Researcher: What is the target, and where does the nanobody sit on it?

Modeller: It is a DUF2267 domain-containing protein from Streptomyces. The site spans several helices and neighbouring loops. Structures and binding outcomes here all come from computer prediction, with nothing measured.

Researcher: These are the sequences, each numbered sequentially rather than by an antibody scheme.

Target: MRLDEFLTLVRDRGEYHSEDEAEQVSRAVLWVVASRVGPEEATALASDLPAPLAEALRLERGRPESFGRDEFLQRVAQQTGARPRTAEWDAGAVLSTLTEAVPGERVDRLLTHLPTDCADLFGRTAGR

Starting nanobody: EVQLVESGGGLVQAGGSLRLSCVASGIDISGSIMAWYRQPPGNERDWVATINFRGTNYADSVKGRFTVSRDNAKNTLYLQMNSLEPEDTATYYCWDPIRFIWGQGTLVTVSS

Modelled complex:
Amino acid sequence: MRLDEFLTLVRDRGEYHSEDEAEQVSRAVLWVVASRVGPEEATALASDLPAPLAEALRLERGRPESFGRDEFLQRVAQQTGARPRTAEWDAGAVLSTLTEAVPGERVDRLLTHLPTDCADLFGRTAGR
Amino acid sequence: EVQLVESGGGLVQAGGSLRLSCVASGIDISGSIMAWYRQPPGNERDWVATINFRGTNYADSVKGRFTVSRDNAKNTLYLQMNSLEPEDTATYYCWDPIRFIWGQGTLVTVSS
């Protein structure tokens, strides 16, 4: 998926005012994903995405951190400056677009490295 | 290249106030998401505040005492710190969460 196509979908789903806002939110959410899944999975995901989005996943981070859905959304809120409820909306807009942008096998691998209750943010049933 | 340079730190008595500045160069921070973090001595960096294209968000420990703002004409992010407590003693960092760039930090020491 091209960057402009990805950002158009994120903008529409998140109801942002511009593609610049959608890009900022997308990079923030992907940053938090990378911290949870660790550098190996983040690098693999980055290879499926256009360069500005891939950059957020490839930055040096240290070890994968172990945290649940509530902490995931809190970190999204901290990165975006949003309240927790808005962070769920932001994460959903980005992650549901991600499922259309990358191969289904990639999404399946991500879900095995995320808390099981995060599947709904991708538009998927929990349990993988 | 993009640089973030903090200033305004120093020694202040409990109950006092300080205003920190973060001057950005190489980029325009108008409308961008920008943040403040702090690192107490011997501890990890803690999130303090974020300003985005619509508003601001604060850590519970600083709500009502700290205010983040920016001056677009000066390309500068501010942190106004009021009612300072000894627990606010830390090195304060400006953070660009979009470009993943830290400033060098400015030390704030709050004494009893």
């Amino acid at each position: 998926m091209r960057l402009d196509e990805f950002l158009t979908l994120v903008r529409d789903r998140g109801e942002y005012h511009s593609e610049d806002e959608a890009e900022q939110v997308s990079r923030a959410v992907l940053w938090v994903v990378a911290s949870r899944v660790g550098p190996e999975e983040a690098t693999a995901l980055a290879s499926d995405l256009p360069a500005p989005l891939a950059e957020a996943l490839r930055l040096e981070r240290g070890r994968p951190e172990s945290f649940g859905r509530d902490e995931f959304l809190q970190r999204v809120a901290q990165q975006t400056g949003a309240r927790p409820r808005t962070a769920e909306w932001d994460a959903g807009a980005v992650l549901s677009t991600l499922t259309e942008a990358v191969p289904g096998e990639r999404v399946d691998r991500l879900l095995t490295h995320l808390p099981t209750d995060c599947a709904d943010l991708f538009g998927r049933t929990a349990g993988r | 290249e993009v640089q973030l340079v903090e200033s305004g730190g120093g020694l202040v008595q409990a109950g006092g106030s300080l205003r920190l500045s973060c001057v950005a160069s190489g980029i325009d921070i108008s409308g961008s998401i920008m943040a403040w973090y702090r690192q107490p001595p011997g501890n990890e960096r803690d999130w303090v505040a974020t300003i985005n294209f619509r508003g601001t968000n604060y850590a519970d420990s600083v709500k009502g005492r700290f205010t983040v703002s920016r001056d677009n004409a000066k390309n500068t992010l501010y942190l106004q710190m009021n009612s300072l407590e000894p627990e606010d003693t830390a090195t304060y960092y400006c953070w660009d969460p979009i470009r993943f760039i830290w400033g060098q930090g400015t030390l704030v020491t709050v004494s009893s």

Each trial edits the best nanobody so far, the reference. What does I98T do? In CDR3, I98 lies against the target's Q24 and R27, with a backbone hydrogen bond to R27.

Modeller: Predicted binding is much stronger, so T98 enters the reference. It keeps the Q24 contact and the backbone bond, while the binder's F100 takes over the packing against R27. Threonine is branched like isoleucine but smaller and more polar, which may suit these polar neighbours.

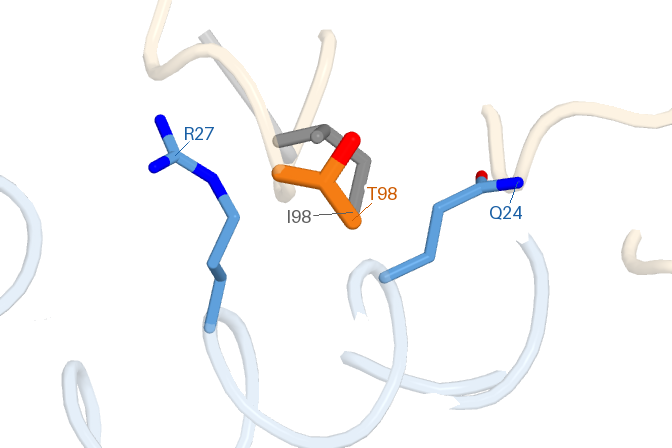
I98T beside the target's Q24 and R27, with the old side chain gray, the new one orange and target residues blue. Here and below, any dashes link polar atoms that lie close in one sampled model; the text counts only contacts that most of the models share.

Researcher: What about N52R? In CDR2, N52 hydrogen-bonds to the target backbone at T80 and G81.

Modeller: Computed binding drops sharply, and the nanobody has no reliable placement. Arginine is probably too long to replace a short side chain bonding to nearby backbone.

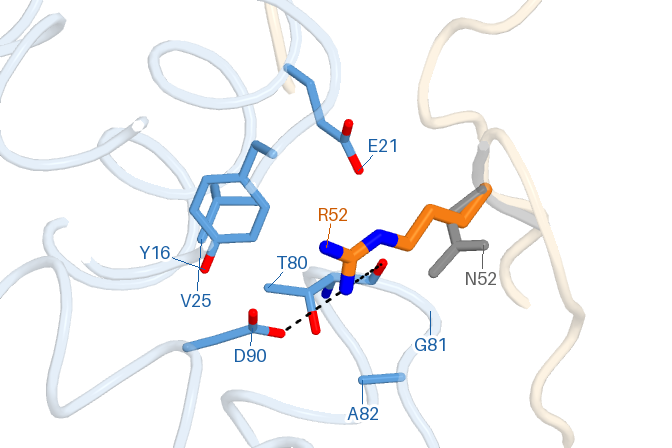
N52R with the target's T80, G81 and A82.

Researcher: And S32Q, in CDR1? S32 only grazes the target's Q24.

Modeller: This is a better predicted binder, and Q32 is carried forward. It hydrogen-bonds to the target's D20, apparently because glutamine reaches an acid too distant for serine.

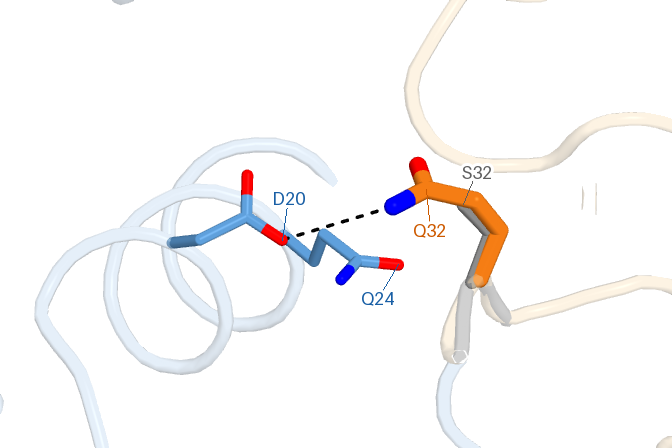
S32Q with the target's D20 and Q24.

Researcher: How does R99I fare? This CDR3 arginine hardly meets the target's R27.

Modeller: The modelled interaction gets much weaker. I99 is just as marginal a contact. The binder's R54 gains a salt bridge to E21, but its Q32 loses D20 and its F53 loses V25. The effect seems indirect, as the contacts at 99 don't explain it.

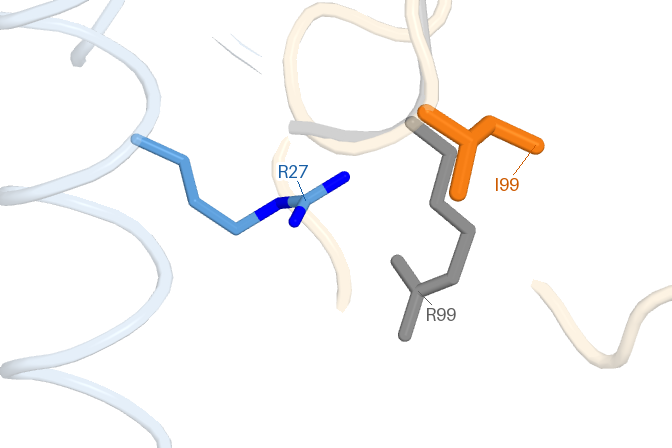
R99I near the target's R27.

Researcher: What happens with T50K? In CDR2, T50 hydrogen-bonds to the backbone of the target's Q78 and rests against G81.

Modeller: Predicted binding is far weaker, with no dependable pose. A long, charged lysine probably cannot fit where threonine lies so close to the target's backbone.

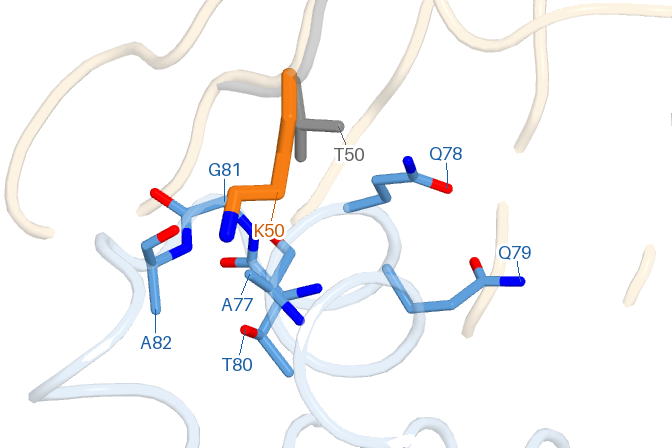
T50K laid onto the earlier design's pose, beside the target's Q78 to G81.

Researcher: And T98A? T98 has that Q24 contact and the backbone bond to R27.

Modeller: Computed binding goes down a long way. The backbone bond survives, but the Q24 contact goes, and the binder's W95 and P97 lose their contacts with W31 and Q79, respectively. Alanine may be too small to keep CDR3 seated.

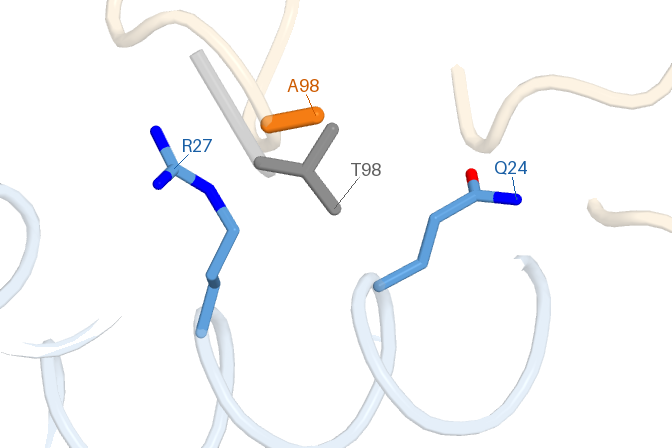
T98A with the target's Q24 and R27.

Researcher: Next door, P97 leans on the target's Q79. What does P97M do?

Modeller: It makes a much poorer predicted binder. Methionine touches both Q79 and A28, yet the binder's Q32 loses D20 and its T98 loses Q24. Proline's rigid ring may hold the loop in a shape that serves other contacts.

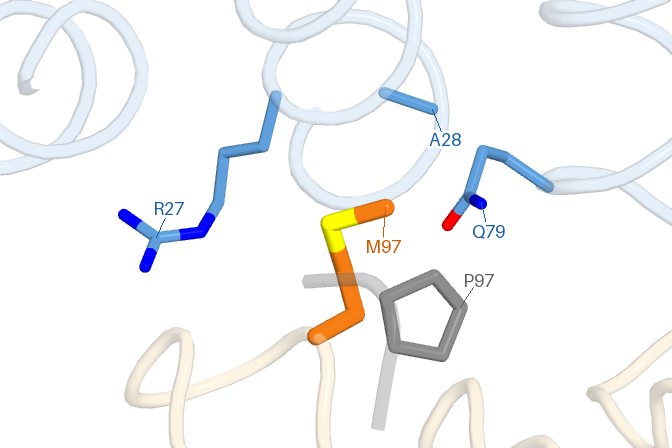
P97M with the target's A28 and Q79.

Researcher: How about R54Y, in CDR2? R54 only brushes the target's Y16, T86 and D90.

Modeller: The modelled interaction gets weaker. Tyrosine hydrogen-bonds to E21 and lies against E21, R83 and P84, and the binder's N52 gains a bond to the A82 backbone. However, the binder's G31 loses its backbone bond to Q24, and F53 loses E21 and V25. The new ring seems to displace more useful contacts.

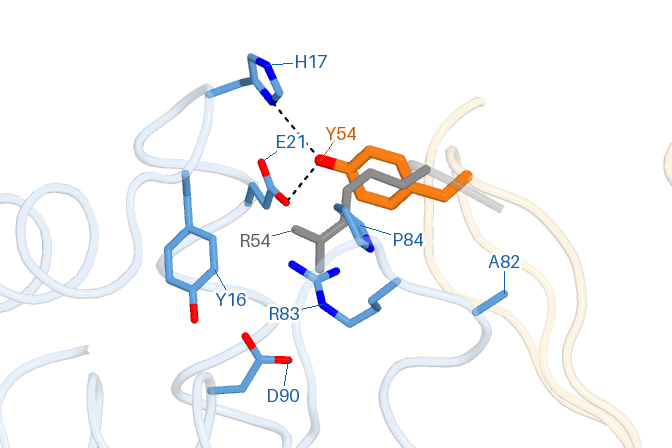
R54Y with the target's E21, R83 and P84.

Researcher: What of F100K? In CDR3, F100 nestles among the target's R27, W31, A56 and L59.

Modeller: Predicted binding is much weaker. Lysine keeps W31 and bonds to the backbone of E55 and R58, but loses the other three contacts, and the binder's W95 comes off W31. Those bonds apparently cannot replace a ring covering a largely hydrophobic patch.

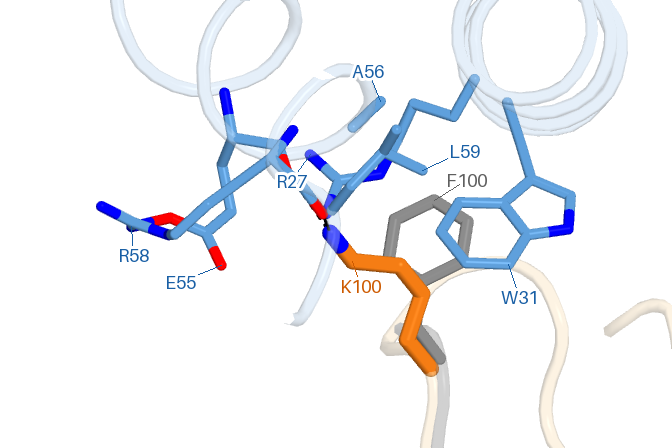
F100K with the target's R27, W31, E55, A56, R58 and L59.

Researcher: And I33Y? In CDR1, I33 sits against the target's Q24 and T80, with a backbone hydrogen bond to Q24.

Modeller: Computed binding falls steeply, and no trustworthy pose emerges. Tyrosine may be too bulky for the space between those residues.

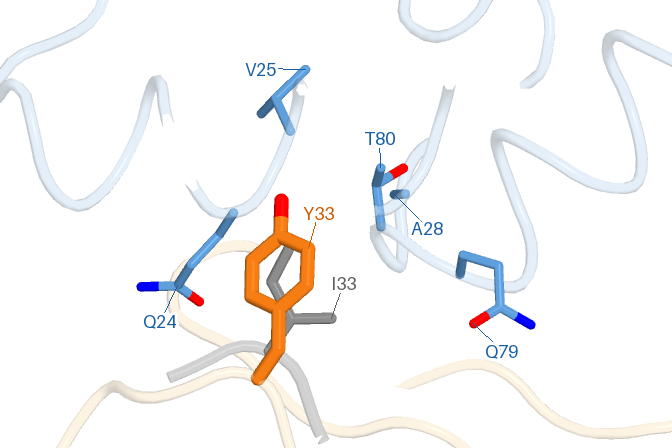
I33Y with the target's Q24 and T80.

Researcher: What does F53E do? This CDR2 ring lies against the target's E21 and V25.

Modeller: The variant is a far poorer predicted binder. Glutamate makes no lasting contact. The binder's N57 gains a bond to the G81 backbone, but G31 and I33 lose their bonds to Q24, and Q32 loses D20. An acid is probably repelled by E21 and offers V25 little.

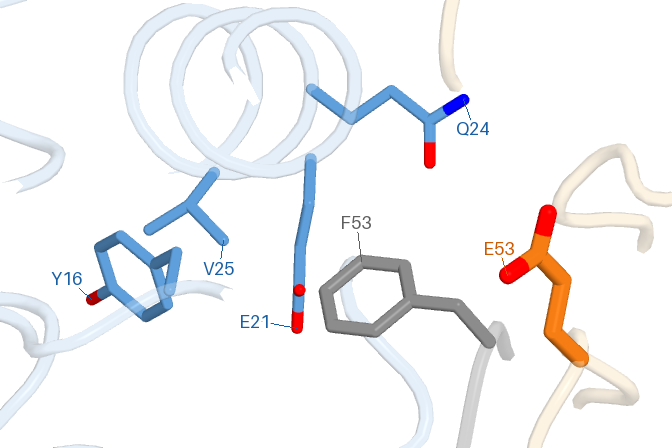
F53E with the target's E21 and V25.

Researcher: What about I33F, again replacing the isoleucine against Q24 and T80?

Modeller: The modelled interaction weakens greatly, and the pose is again uncertain. Phenylalanine lacks tyrosine's hydroxyl, so the shared ring looks like the obstacle.

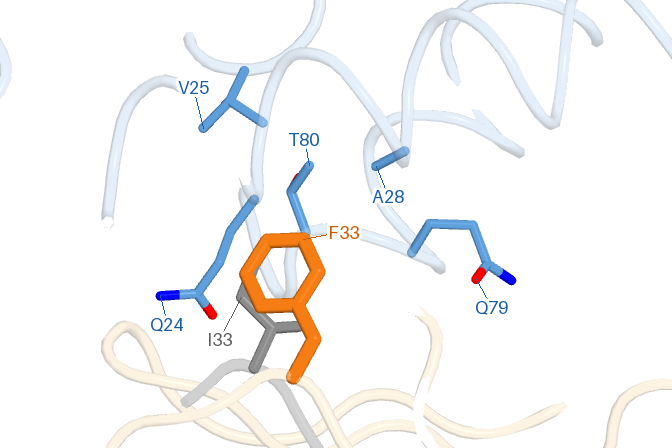
I33F with the target's Q24 and T80.

Researcher: And T98Y, where threonine touches Q24 and bonds through its backbone to R27?

Modeller: Computed binding goes down heavily. Tyrosine keeps the backbone bond, touches E23, Q24 and R27, and hydrogen-bonds to E23. Meanwhile the binder's Q32, W95 and P97 lose D20, W31 and Q79, respectively. Its bulk may push the surrounding loops away.

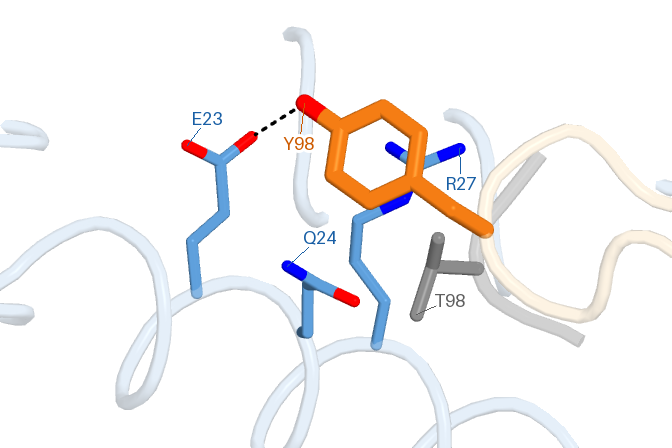
T98Y with the target's E23, Q24 and R27.

Researcher: How does R99W fare, given the arginine's faint contact with R27?

Modeller: Predicted binding is far weaker. Tryptophan finds no consistent partner, while the binder's Q32 loses D20 and its P97 loses Q79. With both hydrophobic replacements costly, arginine may support the loop's shape, though the contacts don't show how.

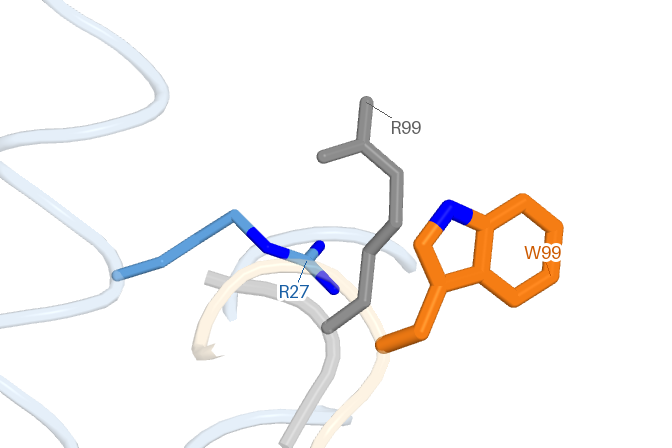
R99W near the target's R27.

Researcher: What about I33V, a smaller side chain against Q24 and T80?

Modeller: It is a much poorer predicted binder, with no settled pose. Valine is only one carbon smaller, so excess bulk cannot explain every result here. The position seems to need isoleucine's particular size and shape.

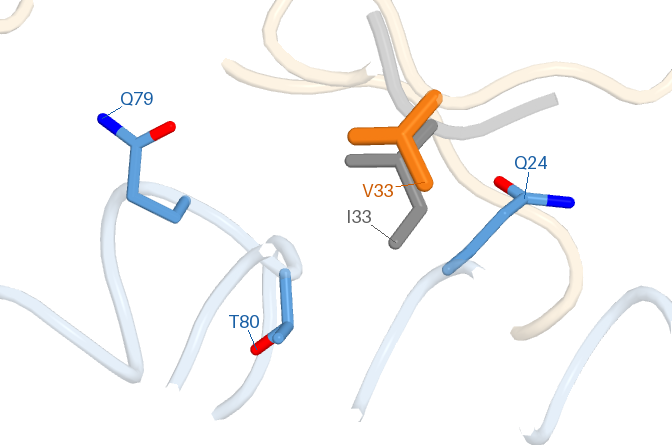
I33V with the target's Q24 and T80.

Researcher: And T98E, at the threonine beside Q24 and R27?

Modeller: The modelled interaction gets far weaker, and the nanobody cannot be placed reliably. Glutamate might seem a partner for R27, but this spot appears to favor a compact, neutral, branched residue.

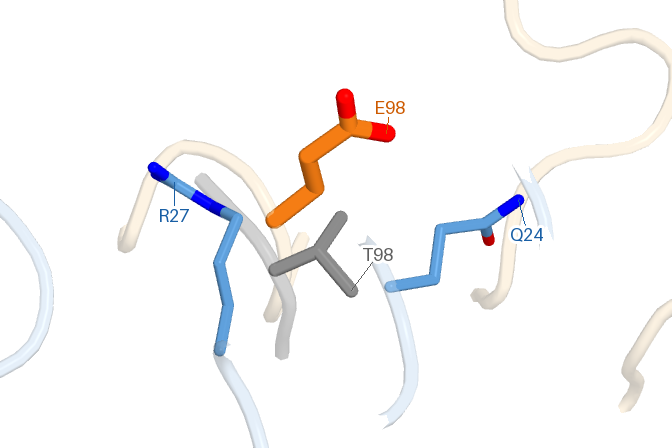
T98E with the target's Q24 and R27.

Researcher: What does F53Y do to the ring resting on E21 and V25?

Modeller: Computed binding goes down markedly. Tyrosine keeps E21 but loses V25. As with glutamate, a polar group seems ill suited beside that valine.

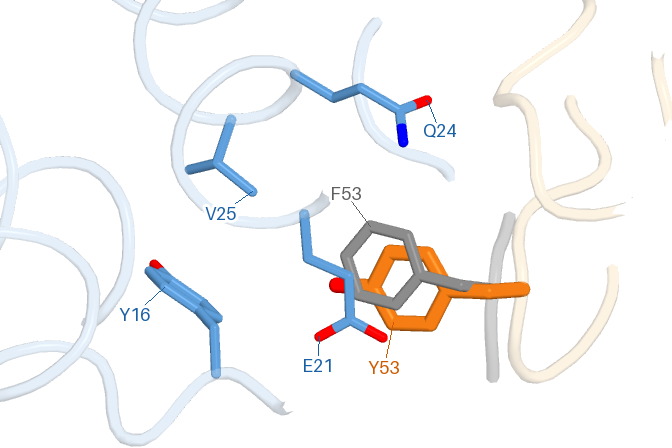
F53Y with the target's E21 and V25.

Researcher: Which design is best overall?

Modeller: The one carrying I98T and S32Q. It is a far better predicted binder than the start, with moderate confidence in its modelled interface.

Final nanobody: EVQLVESGGGLVQAGGSLRLSCVASGIDISGQIMAWYRQPPGNERDWVATINFRGTNYADSVKGRFTVSRDNAKNTLYLQMNSLEPEDTATYYCWDPTRFIWGQGTLVTVSS

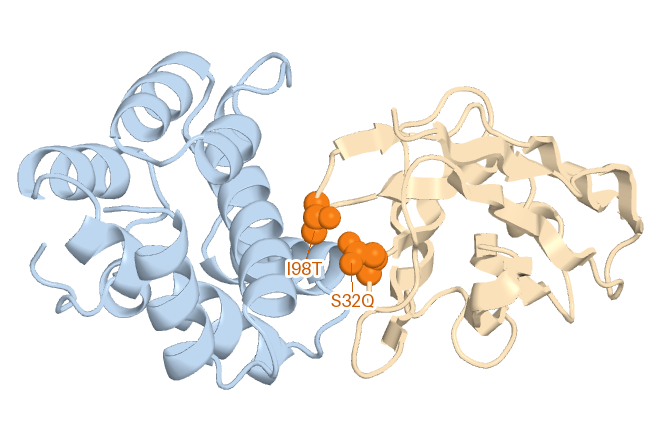
The final complex, with the target pale blue, the binder pale orange and the changed side chains, Q32 and T98, as orange spheres.

Researcher: So what does this target want from a binder?

Modeller: The predictions favor a close fit around the target's Q24: isoleucine at binder position 33, a compact threonine at 98, and glutamine at 32 reaching D20. They favor short polar residues at 50 and 52 to bond with the target backbone from Q78 to G81, and phenylalanines at 53 against V25 and at 100 against W31, A56 and L59. P97 against Q79 is worth keeping, as are R54 and R99 despite their slight contacts. The binder's W47, N57 and W95 also contribute contacts but are untested.

The predictions disfavor long basic side chains at 50 and 52, polar replacements for either phenylalanine, and resizing I33 or T98. Above all, they argue against gaining contacts at one residue while loosening those around it.